# Fitting a nanobody to the AP-3 sigma subunit

The surface covered by this nanobody lay on the sigma subunit of the AP-3 complex from *Schizosaccharomyces pombe*. It spanned strands, helices and loops, and mixed charged, polar and nonpolar side chains. All structures here were computer models, so the binding outcomes were predictions rather than measurements.

Target sequence: MIYAVFIFNNKGKPRLTKFYTPIDESIQQKLIGDIYAAVSTRPPTACNFLESNLIAGKNRIIYRQYATLYFVFVVDEGESELGILDLIQVFVEALDRCFNNVCELDLVFKFQEIHAILAEVVSGGLVLETNLNEIVLAAQNQMPKTKRSNAMPFSNTLSSFATRF

Starting nanobody: QVQLVETGGGLVQPGGSLRLSCTASGYTFSNYAMNWVRQAPGKGLEWLSGISFFGTRTYYVDSVKGRFTISRDNAKNTLYLQMNSLQPDDTAVYFCARAPGLGPSDKRADYWGQGTQVTVSS

The predicted pose of the binder on its target:
């Protein structure tokens, strides 16, 4: 069972927060912060999972970093680590397909669409679909096709310390 | 330590073709979108092309559309630029650049290589 899904930037700001287990709102903010701390302090060479007791007793935090973003799934011991790593890759590729060069600002402004895509992958803590084409087709049927925005100034993005061209 | 190494530059006649390669190491290549950038003599950096994490989306500046093709092989940690119909104005140092965002964001890179020289002349 998948207990929760998160997306964090490299500054610890949540860009997606989904709980599939009832968690009291009073502890959610502390829990989100603790999960970010657990993944963000790991060296790049560490394995992409760790044991945890942060949600529902013993669980596993499975994550991948794509650019400056952490994609984090908190799961029980019934989920395969390699299976969840593959699912994260499928989810990221679905985002790329739906938003055509997705950026961090898309996660902020289009959070409803991000949740719609996640809902085609995970439902009620269970993996719903793993076929990329089916996920993208289903997500696009729930929302208008979105083209890459040319109107967003490159200099006004929430960019890291990257060199501009 | 992130390392990007461009190869495949050289001298070519106008109308010729060249394929650039960029070998990546020190990070998980498939977790990053990639760009090609060039710098002509006495000019600034020019963004040419970008490619998504898995190669499903590609982007080009108008001046190279139809002539240049970006691709990647994540199993070999290698980025490619196929350049066809080369003209003297394509003479530049070509750089492989790693995008810091979820996709090849317009005109950004956090790491790049030493570059490879491409010279188009008779």

Residues were numbered sequentially along each chain, not by an antibody scheme. A script made each mutant from the best design so far, called the reference. The first reference was the starting nanobody, which the model could not place reliably on the target.

## 1. Asp110Leu

This change replaced an acid in CDR3, the binder's third variable loop, with a nonpolar side chain. Asp110 had no dependable contacts to examine. Computed binding stayed equally poor, the placement remained uncertain, and the starting design was kept.

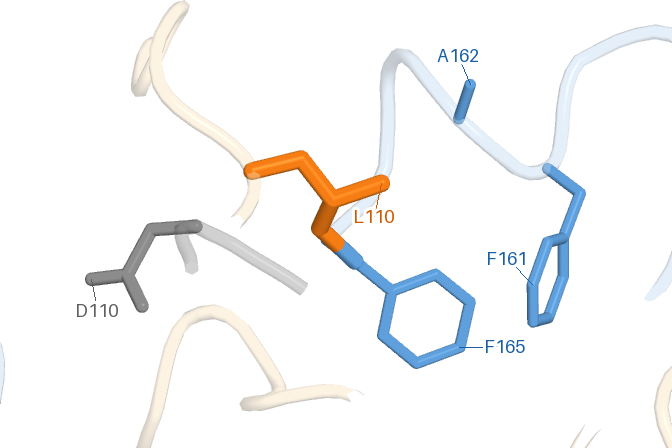
Asp110Leu, with the old side chain in gray, the new one in orange, and target Phe161, Ala162 and Phe165 in blue. In every panel, a dashed line is a polar contact in that particular model; only those that persist from model to model count as bonds in the text.

## 2. Pro100Gly

Pro100 in CDR3, likewise without assignable contacts, became glycine. Predicted affinity rose, and this mutant became the reference. The binder now had a credible position, in which Gly100 only grazed target Ala67 and Thr68. The benefit probably came from removing bulk or freeing the backbone, since glycine can adopt conformations that other residues resist.

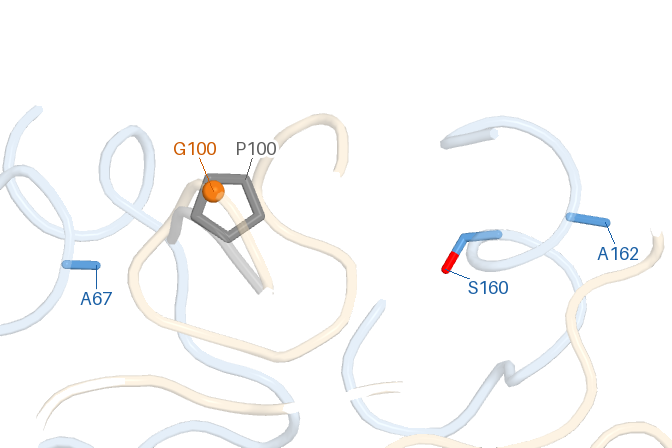
Pro100Gly, shown with target Ala67, Ser160 and Ala162.

## 3. Phe54Tyr + Pro104Phe

Phe54 in CDR2 had rested against target Gln89 and Glu93, while Pro104 in CDR3 had brushed target Asn101 and Phe161. With both replaced, computed binding went up slightly, and the pair was carried forward.

Tyr54 kept the old packing, added packing against target Tyr66, and hydrogen-bonded to Arg64 and Tyr66. Phe104 lay against target Asn101 and bonded to it through its own backbone. The binder also shifted, so that its Asn31 gained a hydrogen bond to target Arg64 and its Tyr59 lost contact with Asn100 and Asn101. This mutant alone could not show which change helped.

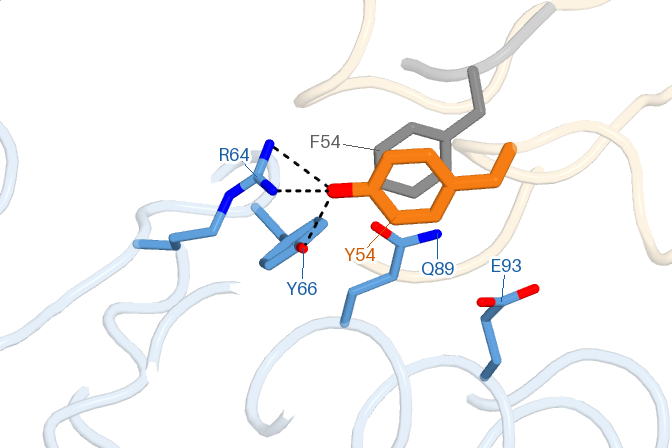
Phe54Tyr, shown with target Arg64, Tyr66, Gln89 and Glu93.

## 4. Arg108Leu

Leucine replaced Arg108, a CDR3 residue in marginal contact with target Phe154. By the model, the mutant was less likely to bind, and it was discarded. It had no reliable placement, a loss that the faint original contact did not explain.

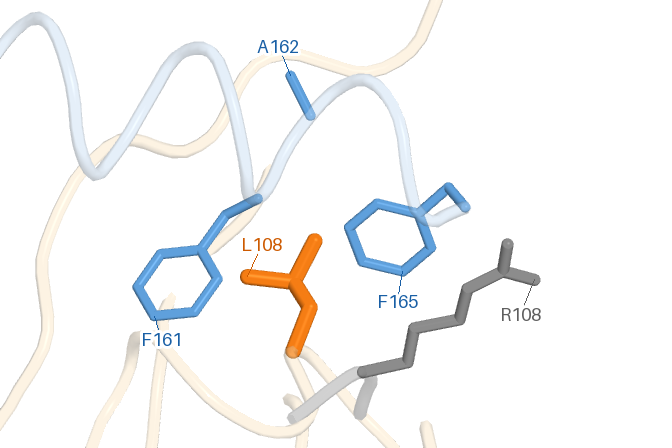
Arg108Leu with target Phe161, Ala162 and Phe165, the old binder overlaid on the new pose.

## 5. Tyr54Phe

This reversal removed the hydroxyl from binder Tyr54, which had hydrogen-bonded to target Arg64 and Tyr66. Predicted affinity was about the same, and the reference stood.

Phe54 still packed against target Tyr66, Gln89 and Glu93, while a shift brought framework Val37 and Leu45 onto target Leu158. The hydroxyl's bonds therefore seemed dispensable, which tentatively pointed to Pro104Phe as the source of the earlier slight gain.

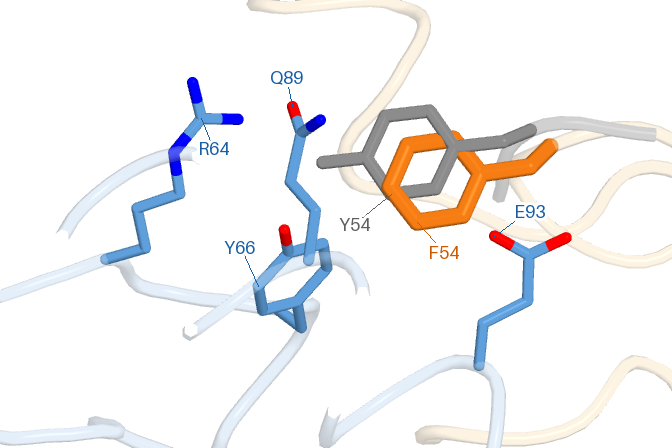
Tyr54Phe, shown with target Arg64, Tyr66, Gln89 and Glu93.

## 6. Tyr32Met

Tyr32 in CDR1, which sat against target Ala67, became methionine. Computed binding went down sharply, and tyrosine stayed. The model could no longer position the binder, suggesting that a flexible chain could not reproduce the ring's packing or its support of the loop.

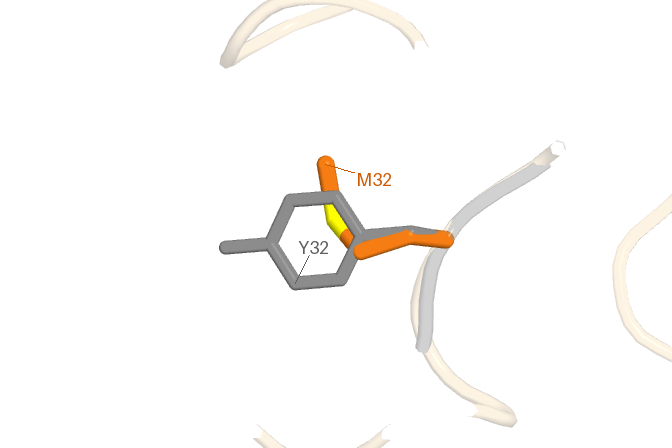
Tyr32Met, with the old binder overlaid on the new pose and no target residue near enough to draw.

## 7. Tyr54Met

Methionine replaced binder Tyr54, which had contacted target Arg64, Tyr66, Gln89 and Glu93. Predicted affinity hardly moved, leaving the reference in place.

Met54 retained only the packing against Glu93, but the binder resettled with framework Val37 on target Phe161 and Leu45 on Phe165. Position 54 apparently did not require a ring, perhaps because contacts elsewhere compensated.

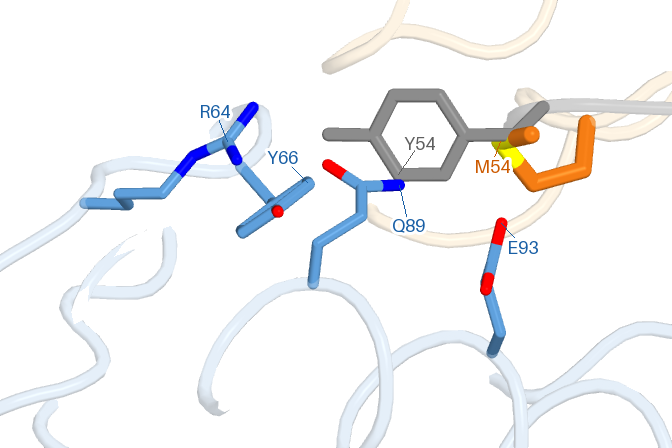
Tyr54Met, shown with target Arg64, Tyr66, Gln89 and Glu93.

## 8. Gly100His

Binder Gly100, lightly touching target Ala67 and Thr68, became histidine. Predicted affinity fell, so glycine was retained. No dependable complex emerged. Since both proline and histidine fared worse than glycine, this position probably needed either very little bulk or unusual backbone freedom.

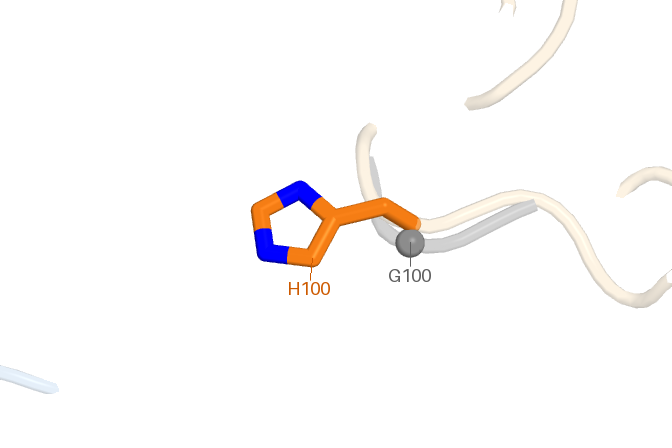
Gly100His, with the old binder overlaid on the new pose and no target residue within drawing range.

## 9. Ala109Ser

This change added a hydroxyl to Ala109, a CDR3 residue with no consistent target contact. Computed binding went up, making this the new reference. The binder shifted, but Ser109 found no steady partner on the target either. The contacts did not explain the gain, although an effect on loop shape was possible.

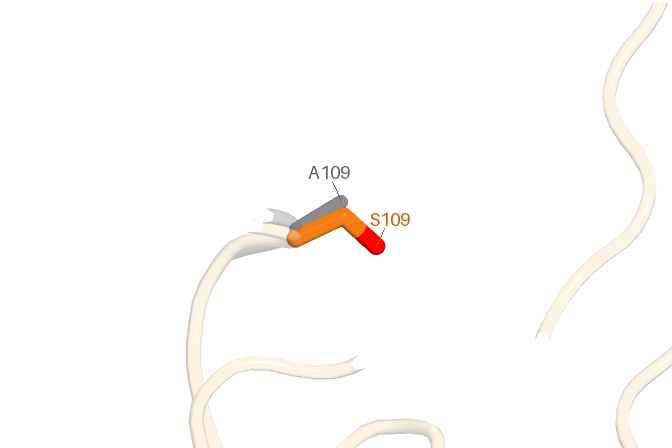
Ala109Ser, with the old binder overlaid on the new pose and no target residue close enough to show.

## 10. Asp106Leu

Asp106 in CDR3 had packed against target Cys103 and hydrogen-bonded to the backbone of Glu104. With leucine there, predicted affinity fell steeply, and the change was dropped. The binder lost its defined position, plausibly because a carboxylate can accept a hydrogen bond from a backbone amide and leucine's side chain cannot.

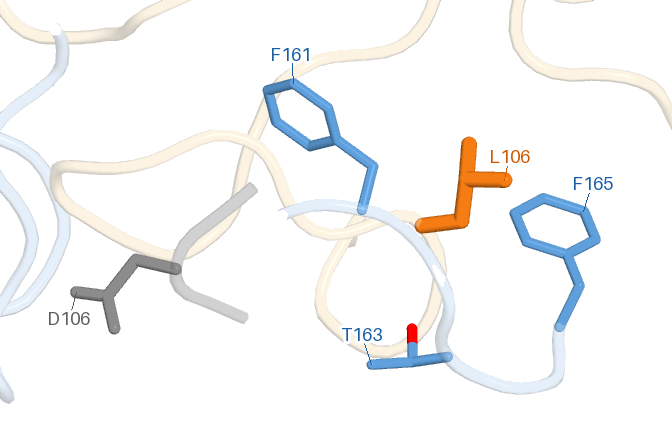
Asp106Leu with target Phe161, Thr163 and Phe165, the old binder overlaid on the new pose.

## 11. Ser52Lys

Ser52 in CDR2, which just reached target Asp96, became lysine. Computed binding was essentially unchanged, and the mutant was not adopted.

Lys52 formed a salt bridge with Asp96 and hydrogen bonds to target Asn101 and the Val102 backbone. However, the binder moved, separating its Arg57 from target Asp96 and its Leu102 from Phe71, and breaking the Phe104 backbone bond to Asn101. Gains and losses may have cancelled.

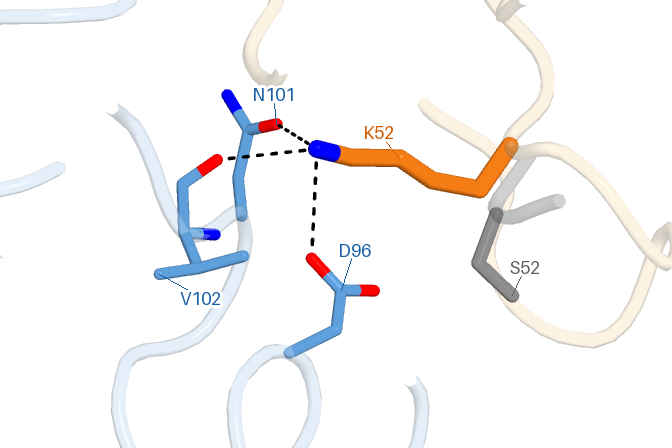
Ser52Lys, shown with target Asp96, Asn101 and Val102.

## 12. Arg108Leu

This change recurred in the reference carrying Ser109, where binder Arg108 lay against the similarly charged target Arg164. Predicted affinity fell again, and arginine was kept.

Leu108 packed against target Leu158 and Phe161, but neighboring binder Lys107 lost its salt bridge to target Glu104. Relieving an apparent repulsion was thus not enough. In both backgrounds, arginine may have helped maintain a suitable loop conformation.

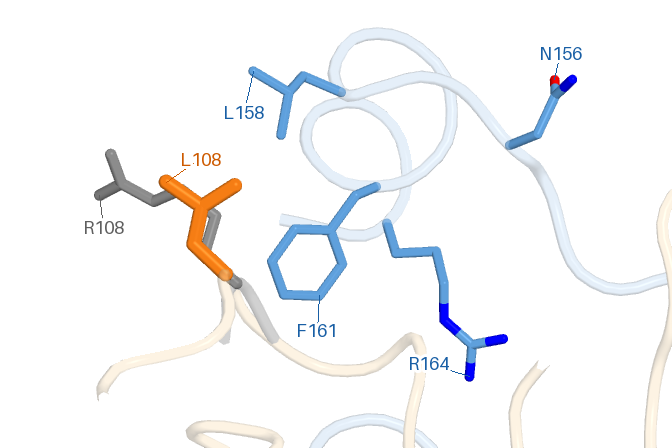
Arg108Leu, shown with target Asn156, Leu158, Phe161 and Arg164.

## 13. Phe104Ser

Serine replaced binder Phe104, which had engaged target Asn101 through packing and a backbone hydrogen bond. The model judged the mutant far less likely to bind, and it was set aside. No convincing placement remained. Serine could in principle make the same backbone bond, so the likelier loss was nonpolar bulk, which even the original proline had partly supplied.

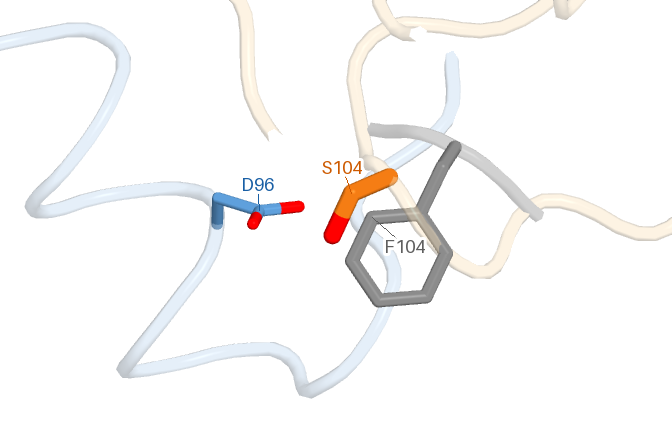
Phe104Ser with target Asp96, the old binder overlaid on the new pose.

## 14. Lys107Ala

Lys107 in CDR3, the salt-bridge partner of target Glu104, was shortened to alanine. Computed binding went down, and the reference held. In a shifted complex, the Ala107 backbone bonded to target Arg164, while binder Gly103 and Ser105 lost hydrogen bonds to target Val102 and Asn101. The charge pair had probably helped align the loop.

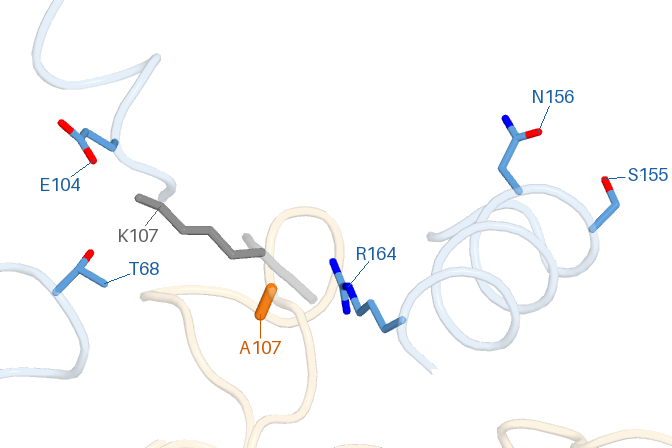
Lys107Ala, shown with target Thr68, Glu104, Ser155, Asn156 and Arg164.

## 15. Tyr32Val

Binder Tyr32, still resting on target Ala67, became the short, branched valine. A large fall in predicted affinity ruled out the change. As with methionine, the binder could not be placed with confidence. Nonpolar character alone seemed insufficient, though neither mutant separated the role of the ring from that of its hydroxyl.

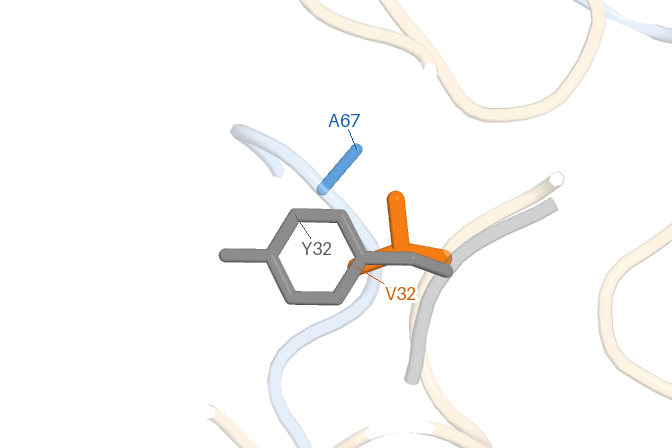
Tyr32Val, shown with target Ala67.

## 16. Leu102Ile

Leu102 in CDR3, nestled among target Leu69, Phe71 and Val102, was exchanged for its isomer. Computed binding stayed roughly level, and leucine remained. Despite a shift of the binder, Ile102 kept those partners and added target Cys103, suggesting that this hydrophobic patch accepted either branching pattern.

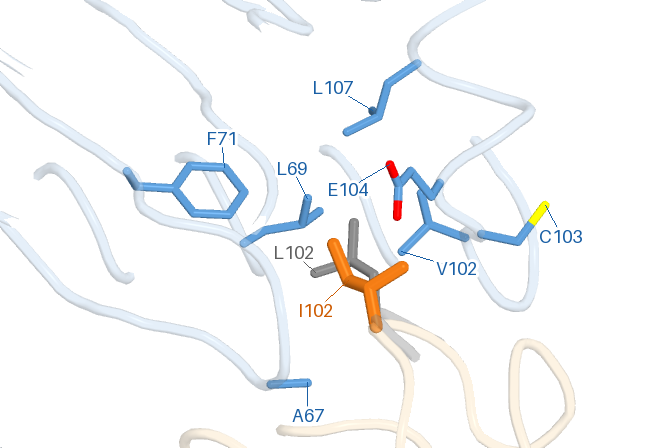
Leu102Ile, shown with target residues including Leu69, Phe71, Val102 and Cys103.

## 17. Ala33Lys

Ala33 in CDR1, which had no persistent target contact, became lysine. Predicted affinity rose, and the mutant became the reference.

Lys33 made a salt bridge with target Asp96 and a hydrogen bond to Asn101. Framework Val37 and Trp47 gained packing against target Phe165, while binder Arg57, Leu102 and Ser105 lost contacts with Asp96, Phe71 and Asn101, respectively. The long, positive side chain likely suited this acidic, polar spot. Unlike Lys52, it reached Asp96 without displacing the binder, which may explain their different outcomes.

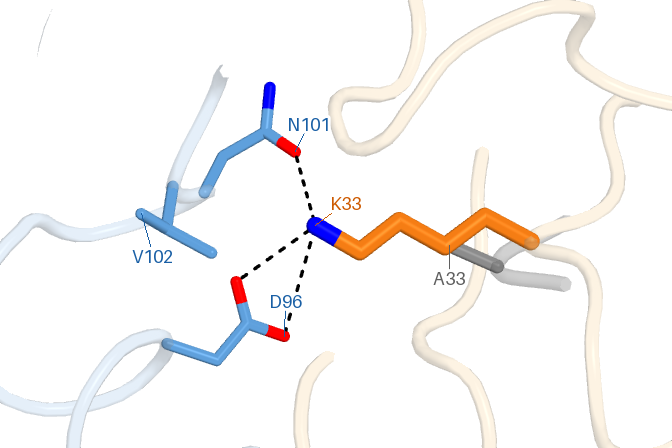
Ala33Lys, shown with target Asp96, Asn101 and Val102.

## The final design and what the target favored

The best design carried Ala33Lys + Phe54Tyr + Pro100Gly + Pro104Phe + Ala109Ser. By the model it was far more likely to bind than the start, although its interface was predicted with only moderate confidence.

Final sequence: QVQLVETGGGLVQPGGSLRLSCTASGYTFSNYKMNWVRQAPGKGLEWLSGISFYGTRTYYVDSVKGRFTISRDNAKNTLYLQMNSLQPDDTAVYFCARAGGLGFSDKRSDYWGQGTQVTVSS

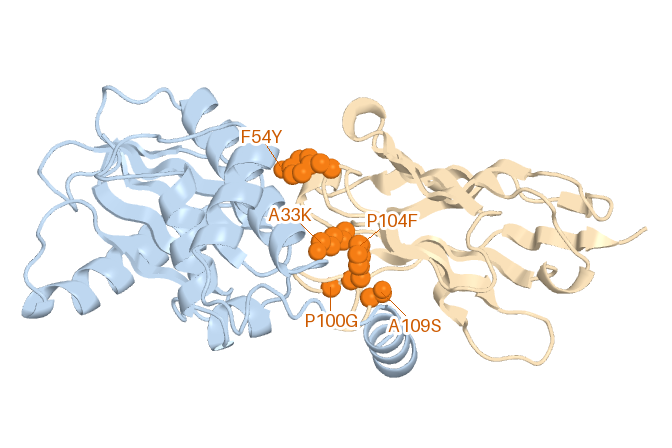
The final complex, with the target in pale blue, the binder in pale orange, and side chains that differ from the start as orange spheres.

Binder residues 30 to 32, 53 and 54 met target residues 64 to 67 and the nearby helix. CDR3 ran along target Asn101 to Glu104, while framework Val37, Leu45, Trp47 and Trp112 gathered around target Phe165.

The predictions favored a binder with tyrosine at 32 against target Ala67, lysine at 33 facing Asp96, phenylalanine at 104 against Asn101, and aspartate at 106 for the Glu104 backbone. They also favored Gly100, Lys107, Arg108 and Ser109, possibly for shaping CDR3, as none was a clear contact in the final complex. Position 54 tolerated tyrosine, phenylalanine or methionine, and 102 accepted leucine or isoleucine, while lysine at 52 brought no net gain. By these predictions, the changes to avoid were aliphatic replacements at 32, proline or bulk at 100, a small polar residue at 104, and nonpolar substitutes for the charges at 106 to 108.